Cofilin is a small protein that binds actin and helps cells remodel their filaments. The version targeted here is from Malacalcyonacea, a group of soft corals, and the sequence may be one domain of the full protein.

Target sequence: MASSGIEVDPNFKEAYNKMKTKKTHQLLVAALSDDKKNVILKEDLCKELCSPEELRISFKELPKECLYAVYDFKEKNKLILIKWAPDTAPASKKMIYASTFATMKTCCEGAKTIEATELDDLSVESLENAKS

The binder is a minibinder of 82 residues, built mainly from three helices.

Starting design: MLKEKMTLEEFIEFIEEMLEEVKDDKNSEFYKYLESMYNIAKEFLVEEENMDDEEKDFLQKIFGDMAKSIIDGYEEYKKEKQ

Backbone model:
Amino acid sequence: MASSGIEVDPNFKEAYNKMKTKKTHQLLVAALSDDKKNVILKEDLCKELCSPEELRISFKELPKECLYAVYDFKEKNKLILIKWAPDTAPASKKMIYASTFATMKTCCEGAKTIEATELDDLSVESLENAKS
Amino acid sequence: MLKEKMTLEEFIEFIEEMLEEVKDDKNSEFYKYLESMYNIAKEFLVEEENMDDEEKDFLQKIFGDMAKSIIDGYEEYKKEKQ
């Protein structure tokens, strides 16, 4: 199952489970640790409340970074795991985040998925159409 | 573990072979995934020239892991076509 040797930090797994069962957050954000061995929760970027517009604004400010996020799209009662890998990000990061996405899907059981390279991939229509 | 590394050139050739294998189903999620990886790998050719040996070694392990994941995806793709 682990395709890259990169593992998900237990704190992220715990946060996802609480988000799913106790609705603690509408937005969780995760990224590679500095040593590239783990995907870790980015607490400063997580939000208890987050509209679809605020979701897109959060990524608009990060055009050269790759991130993972889980968004609680309450309008459709679904959790959406997002890989943010914009075209302007380094290819090395785009590759690492692409290779680790399967691990993230396993960690975020029950979530739909979106692989986003631009803000339009996070439109309300895209959120409504997100699939496994 | 050493057999699980690939150079960038080997990875690109692997993806090209996989794309050829599934070229008749370009609307499939598997084909679109392969195409995305191919485009990133081609972009990588420019960046690799500026990487040190440690970073290259790490990424070659990533390429090997991705190739294994692609093979697993291909097996699932084939089962869905049956």

The site on cofilin has two main parts. One is a helical stretch running from Ala91 to Ala102, where Met95 and Ile96 offer greasy surface among small residues such as Ala91, Ser92, Ala98 and Ser99. The other is the flexible start of the chain, especially Ala2, Ser3 and Ser4. Pro90, Ile6 and Lys36 sit at the edges.

In the starting design, binder helix 2 covers the target's helix with Met37, Ile40, Glu43, Phe44 and Glu47. Helix 3 reaches both parts of the site with Phe58, Leu59, Ile62, Phe63, Asp65 and Met66, while helix 1 contributes Phe11, which rests against Met95.

Structures and outcomes alike are computed, not measured, so real experiments could tell a different story. Each mutant below is compared with the baseline, meaning the best design so far.

### Mutant 1: Lys61 to Arg

Replacing Lys61 with Arg on helix 3 is predicted to be beneficial, so the mutant becomes the new baseline. Lys61 has no lasting contact with the target, whereas Arg61 lies against Ser3 and Ser4 in the target's tail. Nearby, Ile62 gains contact with Met95 and Ile96, although Glu47 loses its contact with Pro90. A likely reason for the gain is that the larger Arg side chain covers polar tail residues that Lys leaves alone.

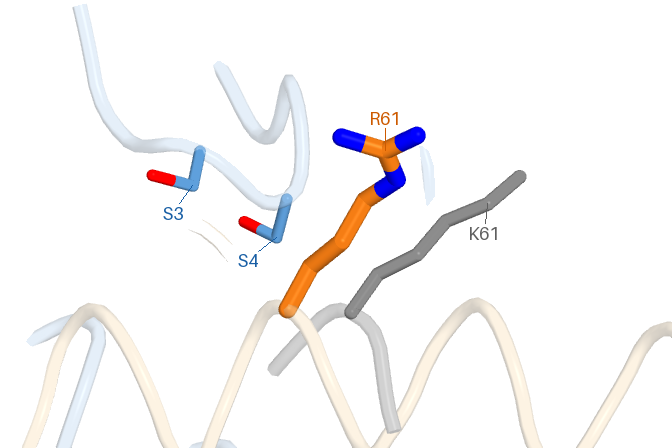
Close-up of binder mutation Lys61 to Arg, with the old side chain in gray, the new one in orange and target residues Ser3 and Ser4 in blue. The close-ups each come from a single predicted structure, whose polar contacts are dashed; the discussion ignores those that don't recur across predictions.

### Mutant 2: Phe44 to Leu and Lys68 to Phe

This pair, Phe44 to Leu on helix 2 and Lys68 to Phe on helix 3, is predicted to be strongly beneficial and is carried forward. Phe44 touches the target's Ala91 and Ser92. Leu44 keeps both and adds Met95, perhaps because a smaller greasy side chain settles better among these residues. Lys68 gives up a hydrogen bond to Ser3, and Phe68 finds no lasting target contact in its place. The contacts therefore point towards position 44, but the two mutations are not separated, so neither can claim the credit.

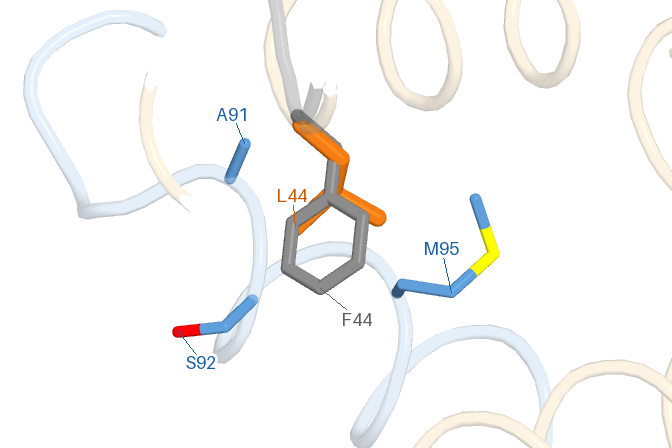
Close-up of binder mutation Phe44 to Leu beside target residues Ala91, Ser92 and Met95.

### Mutant 3: Leu44 to Glu and Ile62 to Val

Together, Leu44 to Glu on helix 2 and Ile62 to Val on helix 3 are predicted to be strongly deleterious, and the baseline stays as it is. Leu44 lies against Ala91, Ser92 and Met95. Glu44 keeps only Ser92, where its side chain also forms a hydrogen bond to the backbone. Val62 still touches Met95 and Ile96 but loses Ser4. The probable problem at position 44 is a charged group replacing a greasy one beside Met95, though the smaller Val may add to the damage.

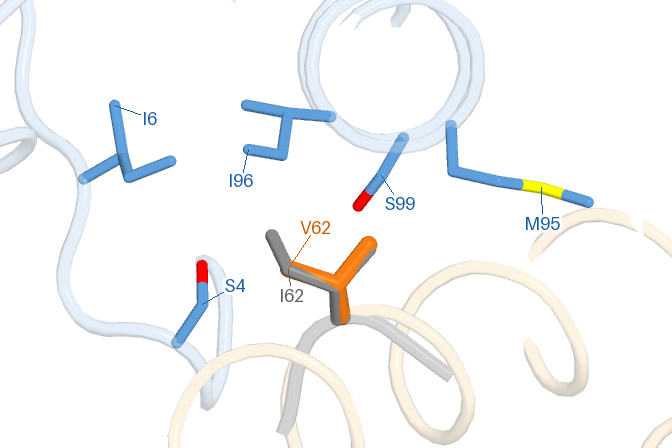
Close-up of binder mutation Ile62 to Val, with target residues Ser4, Ile6, Met95, Ile96 and Ser99.

### Mutant 4: Lys81 to Arg

Near the end of helix 3, Lys81 to Arg is predicted to be neutral, and the baseline is kept. Neither side chain has a lasting contact with cofilin, and both carry a positive charge, so little change is expected. A few contacts shift elsewhere: Ile62 gains Ser99, while Arg61 loses Ser4 and Met66 loses Met95. Nothing ties those shifts clearly to position 81.

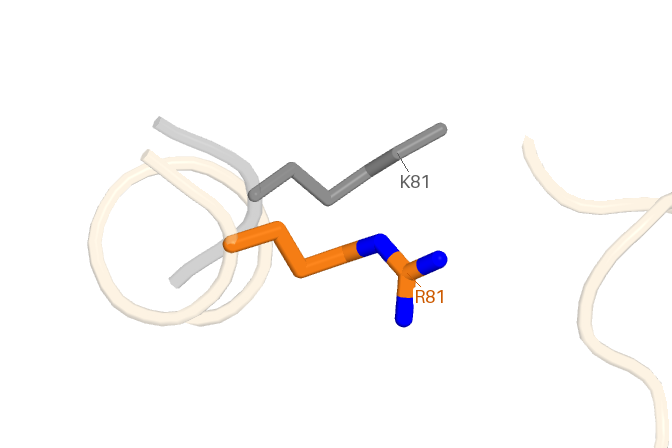
Close-up of binder mutation Lys81 to Arg, where no target residue is close enough to be drawn.

### Mutant 5: Arg61 to Glu

The change from Arg61 to Glu on helix 3 is predicted to be deleterious, leaving the baseline in place. Arg61 covers the target's Ser3 and Ser4, but Glu61 only grazes Ser4. The neighboring Asp65 also loses hydrogen bonds to the side chains of both serines, and Met66 loses Ala98. Swapping a long, positive side chain for a shorter, negative one probably weakens the hold on the tail.

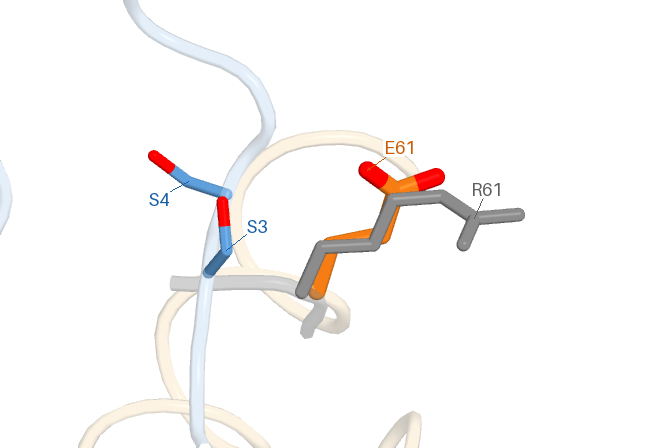
Close-up of binder mutation Arg61 to Glu, with target residues Ser3 and Ser4.

### Mutant 6: Leu59 to Ala and Ile62 to Tyr

Leu59 to Ala and Ile62 to Tyr, both on helix 3, form a combination predicted to be strongly deleterious. The baseline does not change. Leu59 touches Ser92 and Ile96, while Ala59 has no lasting target contact. Tyr62 keeps Ser4 and Ile96 and gains a hydrogen bond to Ser99, but it loses Met95. Around them, Phe58 lets go of Ile6 and Ile96, and Arg61 loses Ser3. One new polar contact apparently does not repay so much lost greasy contact, though the share of each mutation is unknown.

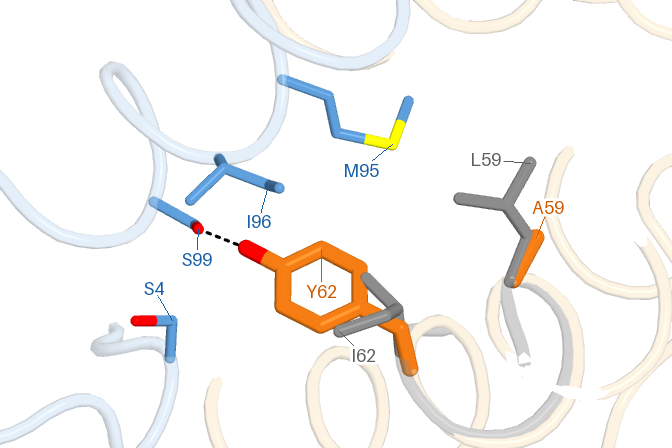
Close-up of binder mutations Leu59 to Ala and Ile62 to Tyr, with the old binder laid onto the new pose and target residues Ser4, Met95, Ile96 and Ser99 shown.

### Mutant 7: Ala41 to Trp and Glu47 to Thr

With Ala41 to Trp and Glu47 to Thr, both on helix 2, the result is predicted to be strongly deleterious, so the baseline remains. Ala41 makes only slight contact with Met95. Trp41 touches Ser4, Met95 and Ser99 and forms a hydrogen bond to the backbone of Ser4. Glu47, by contrast, gives up its contacts with Pro90 and Ala91 and its hydrogen bonds to Ala91 and Ser92, and Thr47 merely brushes Met95. The binder also sits differently on the target, perhaps because Trp is far bulkier than Ala. That shift makes it hard to judge either mutation alone.

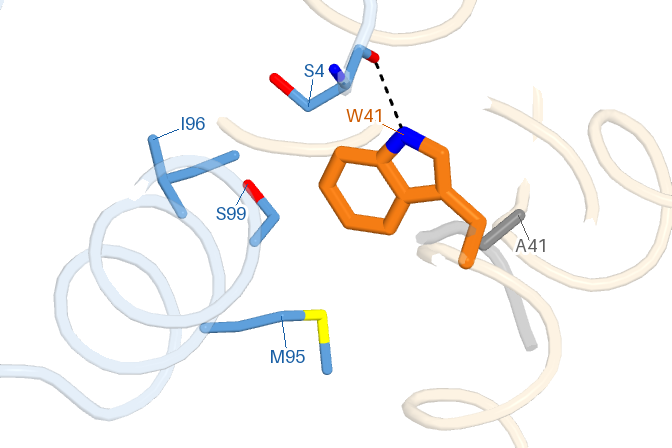
Close-up of binder mutation Ala41 to Trp, with the old binder laid onto the new pose and target residues Ser4, Met95, Ile96 and Ser99 shown.

### Mutant 8: Ala41 to Gln and Arg61 to Glu

Ala41 to Gln on helix 2, joined with Arg61 to Glu on helix 3, is predicted to be strongly deleterious, and the baseline stands. Gln41 grazes Met95 much as Ala41 does, while Glu61 loses Ser3 and Ser4 altogether. Other losses involve Phe11 with Met95, Met37 with Ala98 and Ile40 with Lys94, although Met37 gains Met95. Arg61 to Glu alone has a milder predicted penalty, which suggests that Gln41 adds harm of its own. It may be that a larger, polar side chain is poorly tolerated at position 41.

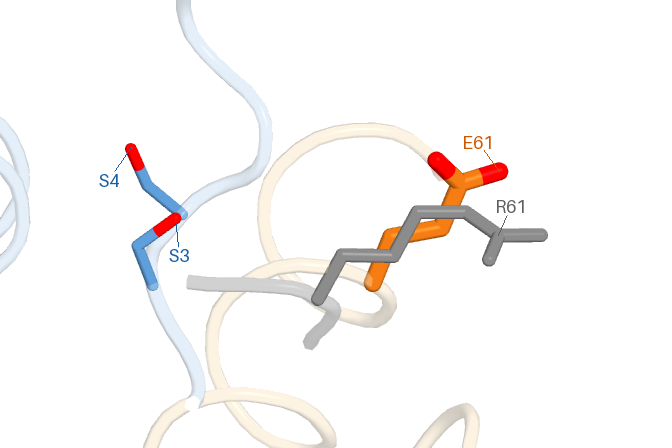
Close-up of binder mutation Arg61 to Glu from the double mutant, with target residues Ser3 and Ser4.

### Mutant 9: Leu44 to Ser

On helix 2, Leu44 to Ser is predicted to be deleterious, and the baseline is unchanged. Leu44 rests on Ala91, Ser92 and Met95. Ser44 loses Met95 and keeps only faint contact with the other two. This single mutation isolates the position: a small, polar side chain probably cannot replace the greasy surface that Leu supplies.

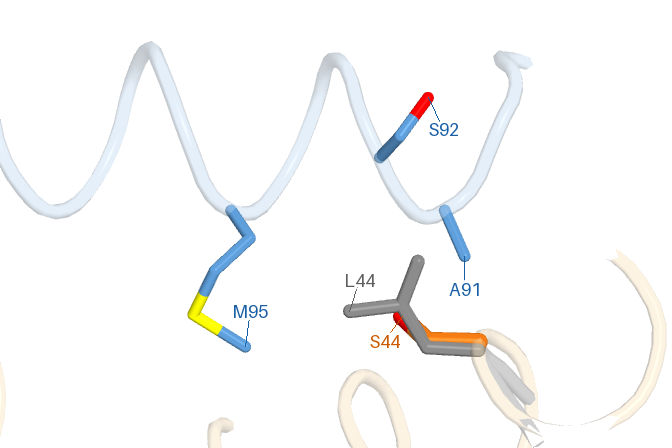
Close-up of binder mutation Leu44 to Ser, with target residues Ala91, Ser92 and Met95.

### Mutant 10: Asp65 to Thr

Asp65 to Thr on helix 3 is predicted to be deleterious, so the baseline holds. Asp65 touches Ala2 and Ser3, and its side chain forms hydrogen bonds to both the backbone and the side chains of Ser3 and Ser4. Thr65 keeps only the contact with Ser3. Arg61 loses both serines as well, and Ile62 loses Ile96. The likeliest cause is the loss of the acidic group, which suits the polar tail better than the uncharged Thr does.

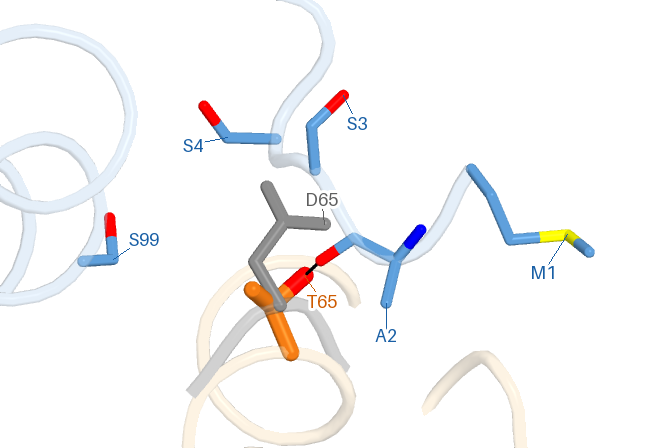
Close-up of binder mutation Asp65 to Thr, with target residues Met1, Ala2, Ser3, Ser4 and Ser99.

### Mutant 11: Leu44 to Tyr and Glu47 to Asp

Leu44 to Tyr and Glu47 to Asp, neighbors on helix 2, are together predicted to be strongly deleterious. The baseline stays put. Tyr44 retains Ser92 but loses Ala91 and Met95. Asp47 only skims Ala91, giving up Pro90 and the hydrogen bonds Glu47 makes to Ala91 and Ser92. Asp has the same charge as Glu but is shorter, so reach may matter here. The pair leaves open how much of the loss belongs to Tyr44.

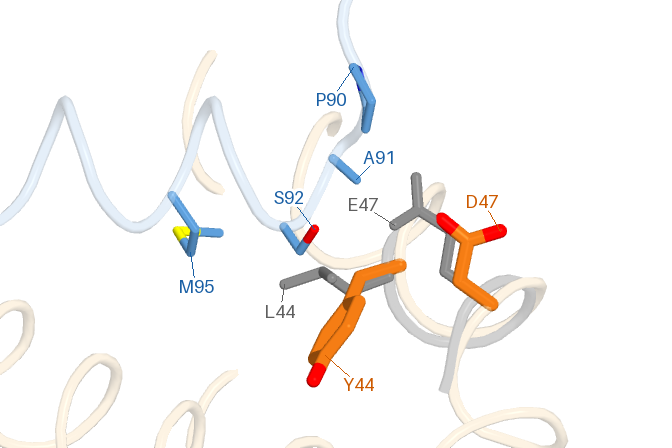
Close-up of binder mutations Leu44 to Tyr and Glu47 to Asp, with target residues Pro90, Ala91, Ser92 and Met95.

### Mutant 12: Phe11 to Met and Arg61 to Leu

The double change of Phe11 to Met on helix 1 and Arg61 to Leu on helix 3 is predicted to be neutral, and the baseline is retained. Met11 loses Phe11's contact with Met95. Leu61, however, still covers Ser3 and Ser4, just as Arg61 does. This hints that contact with the tail matters more at position 61 than positive charge, although two opposing effects could also be canceling out.

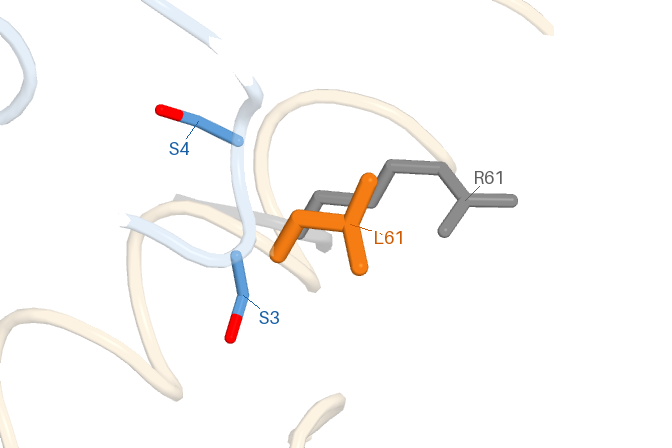
Close-up of binder mutation Arg61 to Leu, with target residues Ser3 and Ser4.

### Mutant 13: Met37 to Gln

Met37 to Gln, at the helix 2 end of the interface, is predicted to be neutral, with no change of baseline. Met37 rests on Ala98, while Gln37 makes only slight contact with Met95 and Ala98. The two side chains are similar in size, and the original contact is small, so there is probably little to lose.

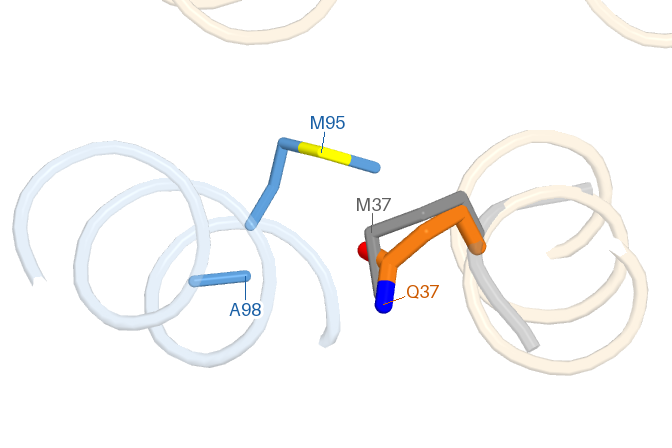
Close-up of binder mutation Met37 to Gln, with target residues Met95 and Ala98.

### Mutant 14: Leu59 to Met and Met66 to Ala

For Leu59 to Met and Met66 to Ala, both on helix 3, the combined effect is predicted to be beneficial, and the mutant becomes the baseline. Met59 keeps Leu59's contacts with Ser92 and Ile96 and adds Met95. Ala66 retains Ser99 but gives up Met95 and Ala98, while Met37 gains Met95. A longer, flexible greasy side chain at position 59 may make up for the trimmed one at 66, but the mutations are not tested apart.

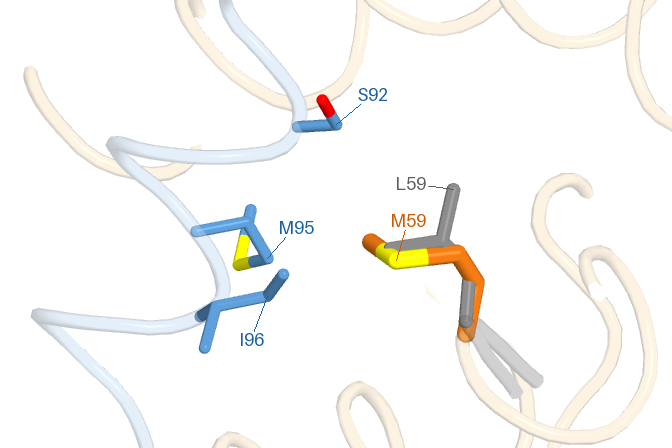
Close-up of binder mutation Leu59 to Met, with target residues Ser92, Met95 and Ile96.

### Mutant 15: Met1 to Phe and Asp65 to Ala

Met1 to Phe, at the start of the binder, and Asp65 to Ala, on helix 3, are predicted to be deleterious as a pair. The baseline stays. Neither Met1 nor Phe1 of the binder has a lasting target contact. Ala65 still touches Ser3 and Ser4 but loses every hydrogen bond that Asp65 makes there. Arg61 also loses both serines, and Phe58 loses Ile6, while Phe68 gains the target's own Met1 and Ala2. As with Thr65, losing the acidic group is the likely cause, though Phe1 cannot be ruled out.

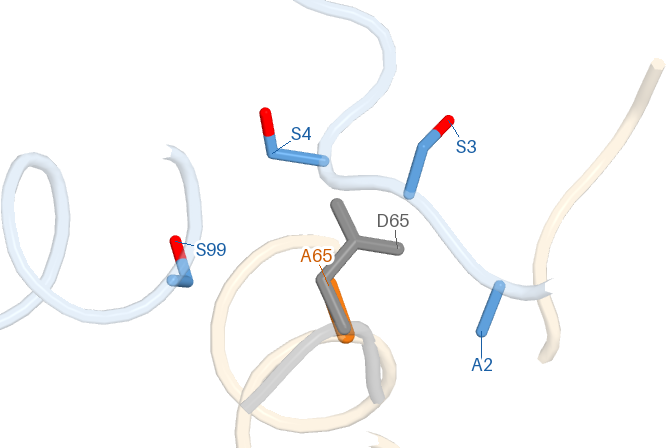
Close-up of binder mutation Asp65 to Ala, with target residues Ala2, Ser3, Ser4 and Ser99.

### Mutant 16: Leu34 to Val

Leu34 to Val on helix 2 is predicted to be neutral, and the baseline is kept. Neither side chain has a lasting contact with cofilin. Both are greasy and Val is only a little smaller, which fits the lack of a clear effect.

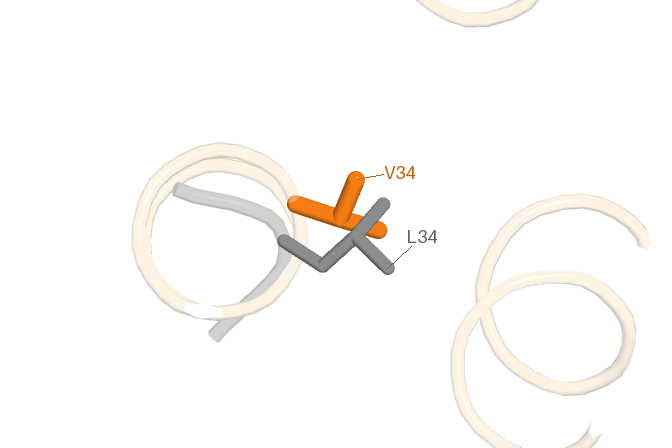
Close-up of binder mutation Leu34 to Val, where no target residue is close enough to be drawn.

### Mutant 17: Ala41 to Phe

A single mutation on helix 2, Ala41 to Phe, is predicted to be strongly deleterious, so the baseline remains. Ala41's slight contact with Met95 disappears, and Phe41 finds no lasting contact of its own. Glu43 loses Ala91 and Ala66 loses Ser99, while Glu47 gains Ser92. These modest shifts do not fully explain so large a predicted loss. Phe's bulk is a plausible culprit, since position 41 offers it no place against the target.

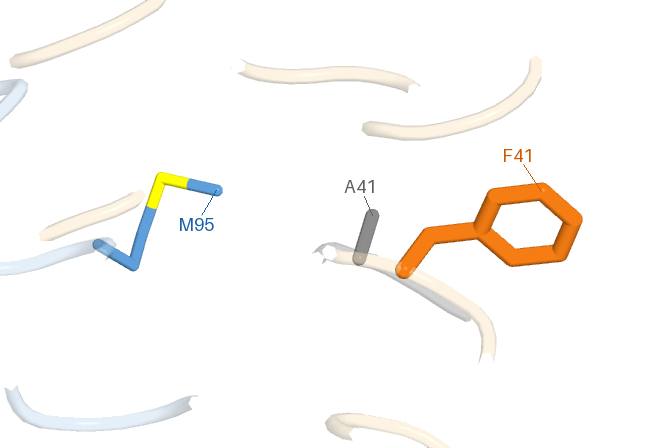
Close-up of binder mutation Ala41 to Phe, with target residue Met95.

### The final design

The overall best is mutant 14. It differs from the starting design by Phe44 to Leu, Leu59 to Met, Lys61 to Arg, Met66 to Ala and Lys68 to Phe, and it is predicted to be far better than that start.

Final design: MLKEKMTLEEFIEFIEEMLEEVKDDKNSEFYKYLESMYNIAKELLVEEENMDDEEKDFMQRIFGDAAFSIIDGYEEYKKEKQ

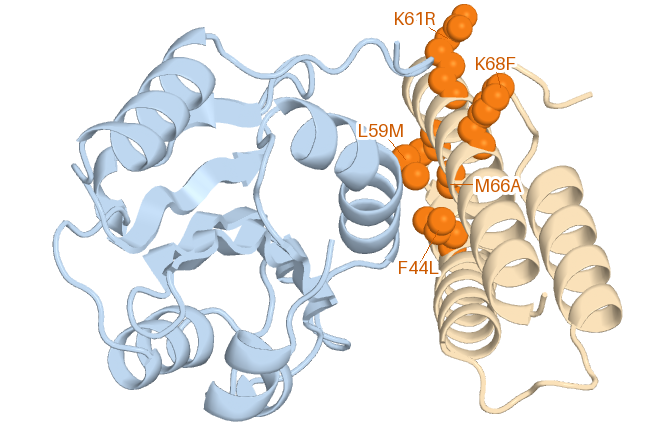
The whole final complex, with the target in pale blue, the binder in pale orange and the side chains that differ from the start as orange spheres.

### What this target wants from a binder

The predictions favor a greasy center facing Met95 and Ile96, flanked by polar contacts. Position 44 carries much of the center. Leu is the best choice seen there; Ser is worse on its own, and Glu and Tyr both appear in strongly deleterious pairs. Positions 59 and 62 also seem to need greasy side chains: Met59 belongs to a beneficial pair, while Ala59 and Tyr62 share a poor one.

At the target's tail, the predictions favor Asp65, whose acidic side chain bonds with Ser3 and Ser4. Position 61 needs a side chain that covers those serines. Arg does so, Leu may serve too, and Glu is best avoided. At the other edge, keeping Glu47 looks prudent, since both shorter replacements lose its hydrogen bonds, though each is tested only alongside another mutation.

Position 41 favors a small residue. Phe is strongly deleterious alone, and Trp and Gln fare badly in combinations. Positions 34, 37 and 81 tolerate the conservative changes tried, so they look like freer places to adjust the design. The broader lesson is to match greasy with greasy at Met95, keep polar reach at the tail, and avoid adding bulk where the binder sits close without making real contact.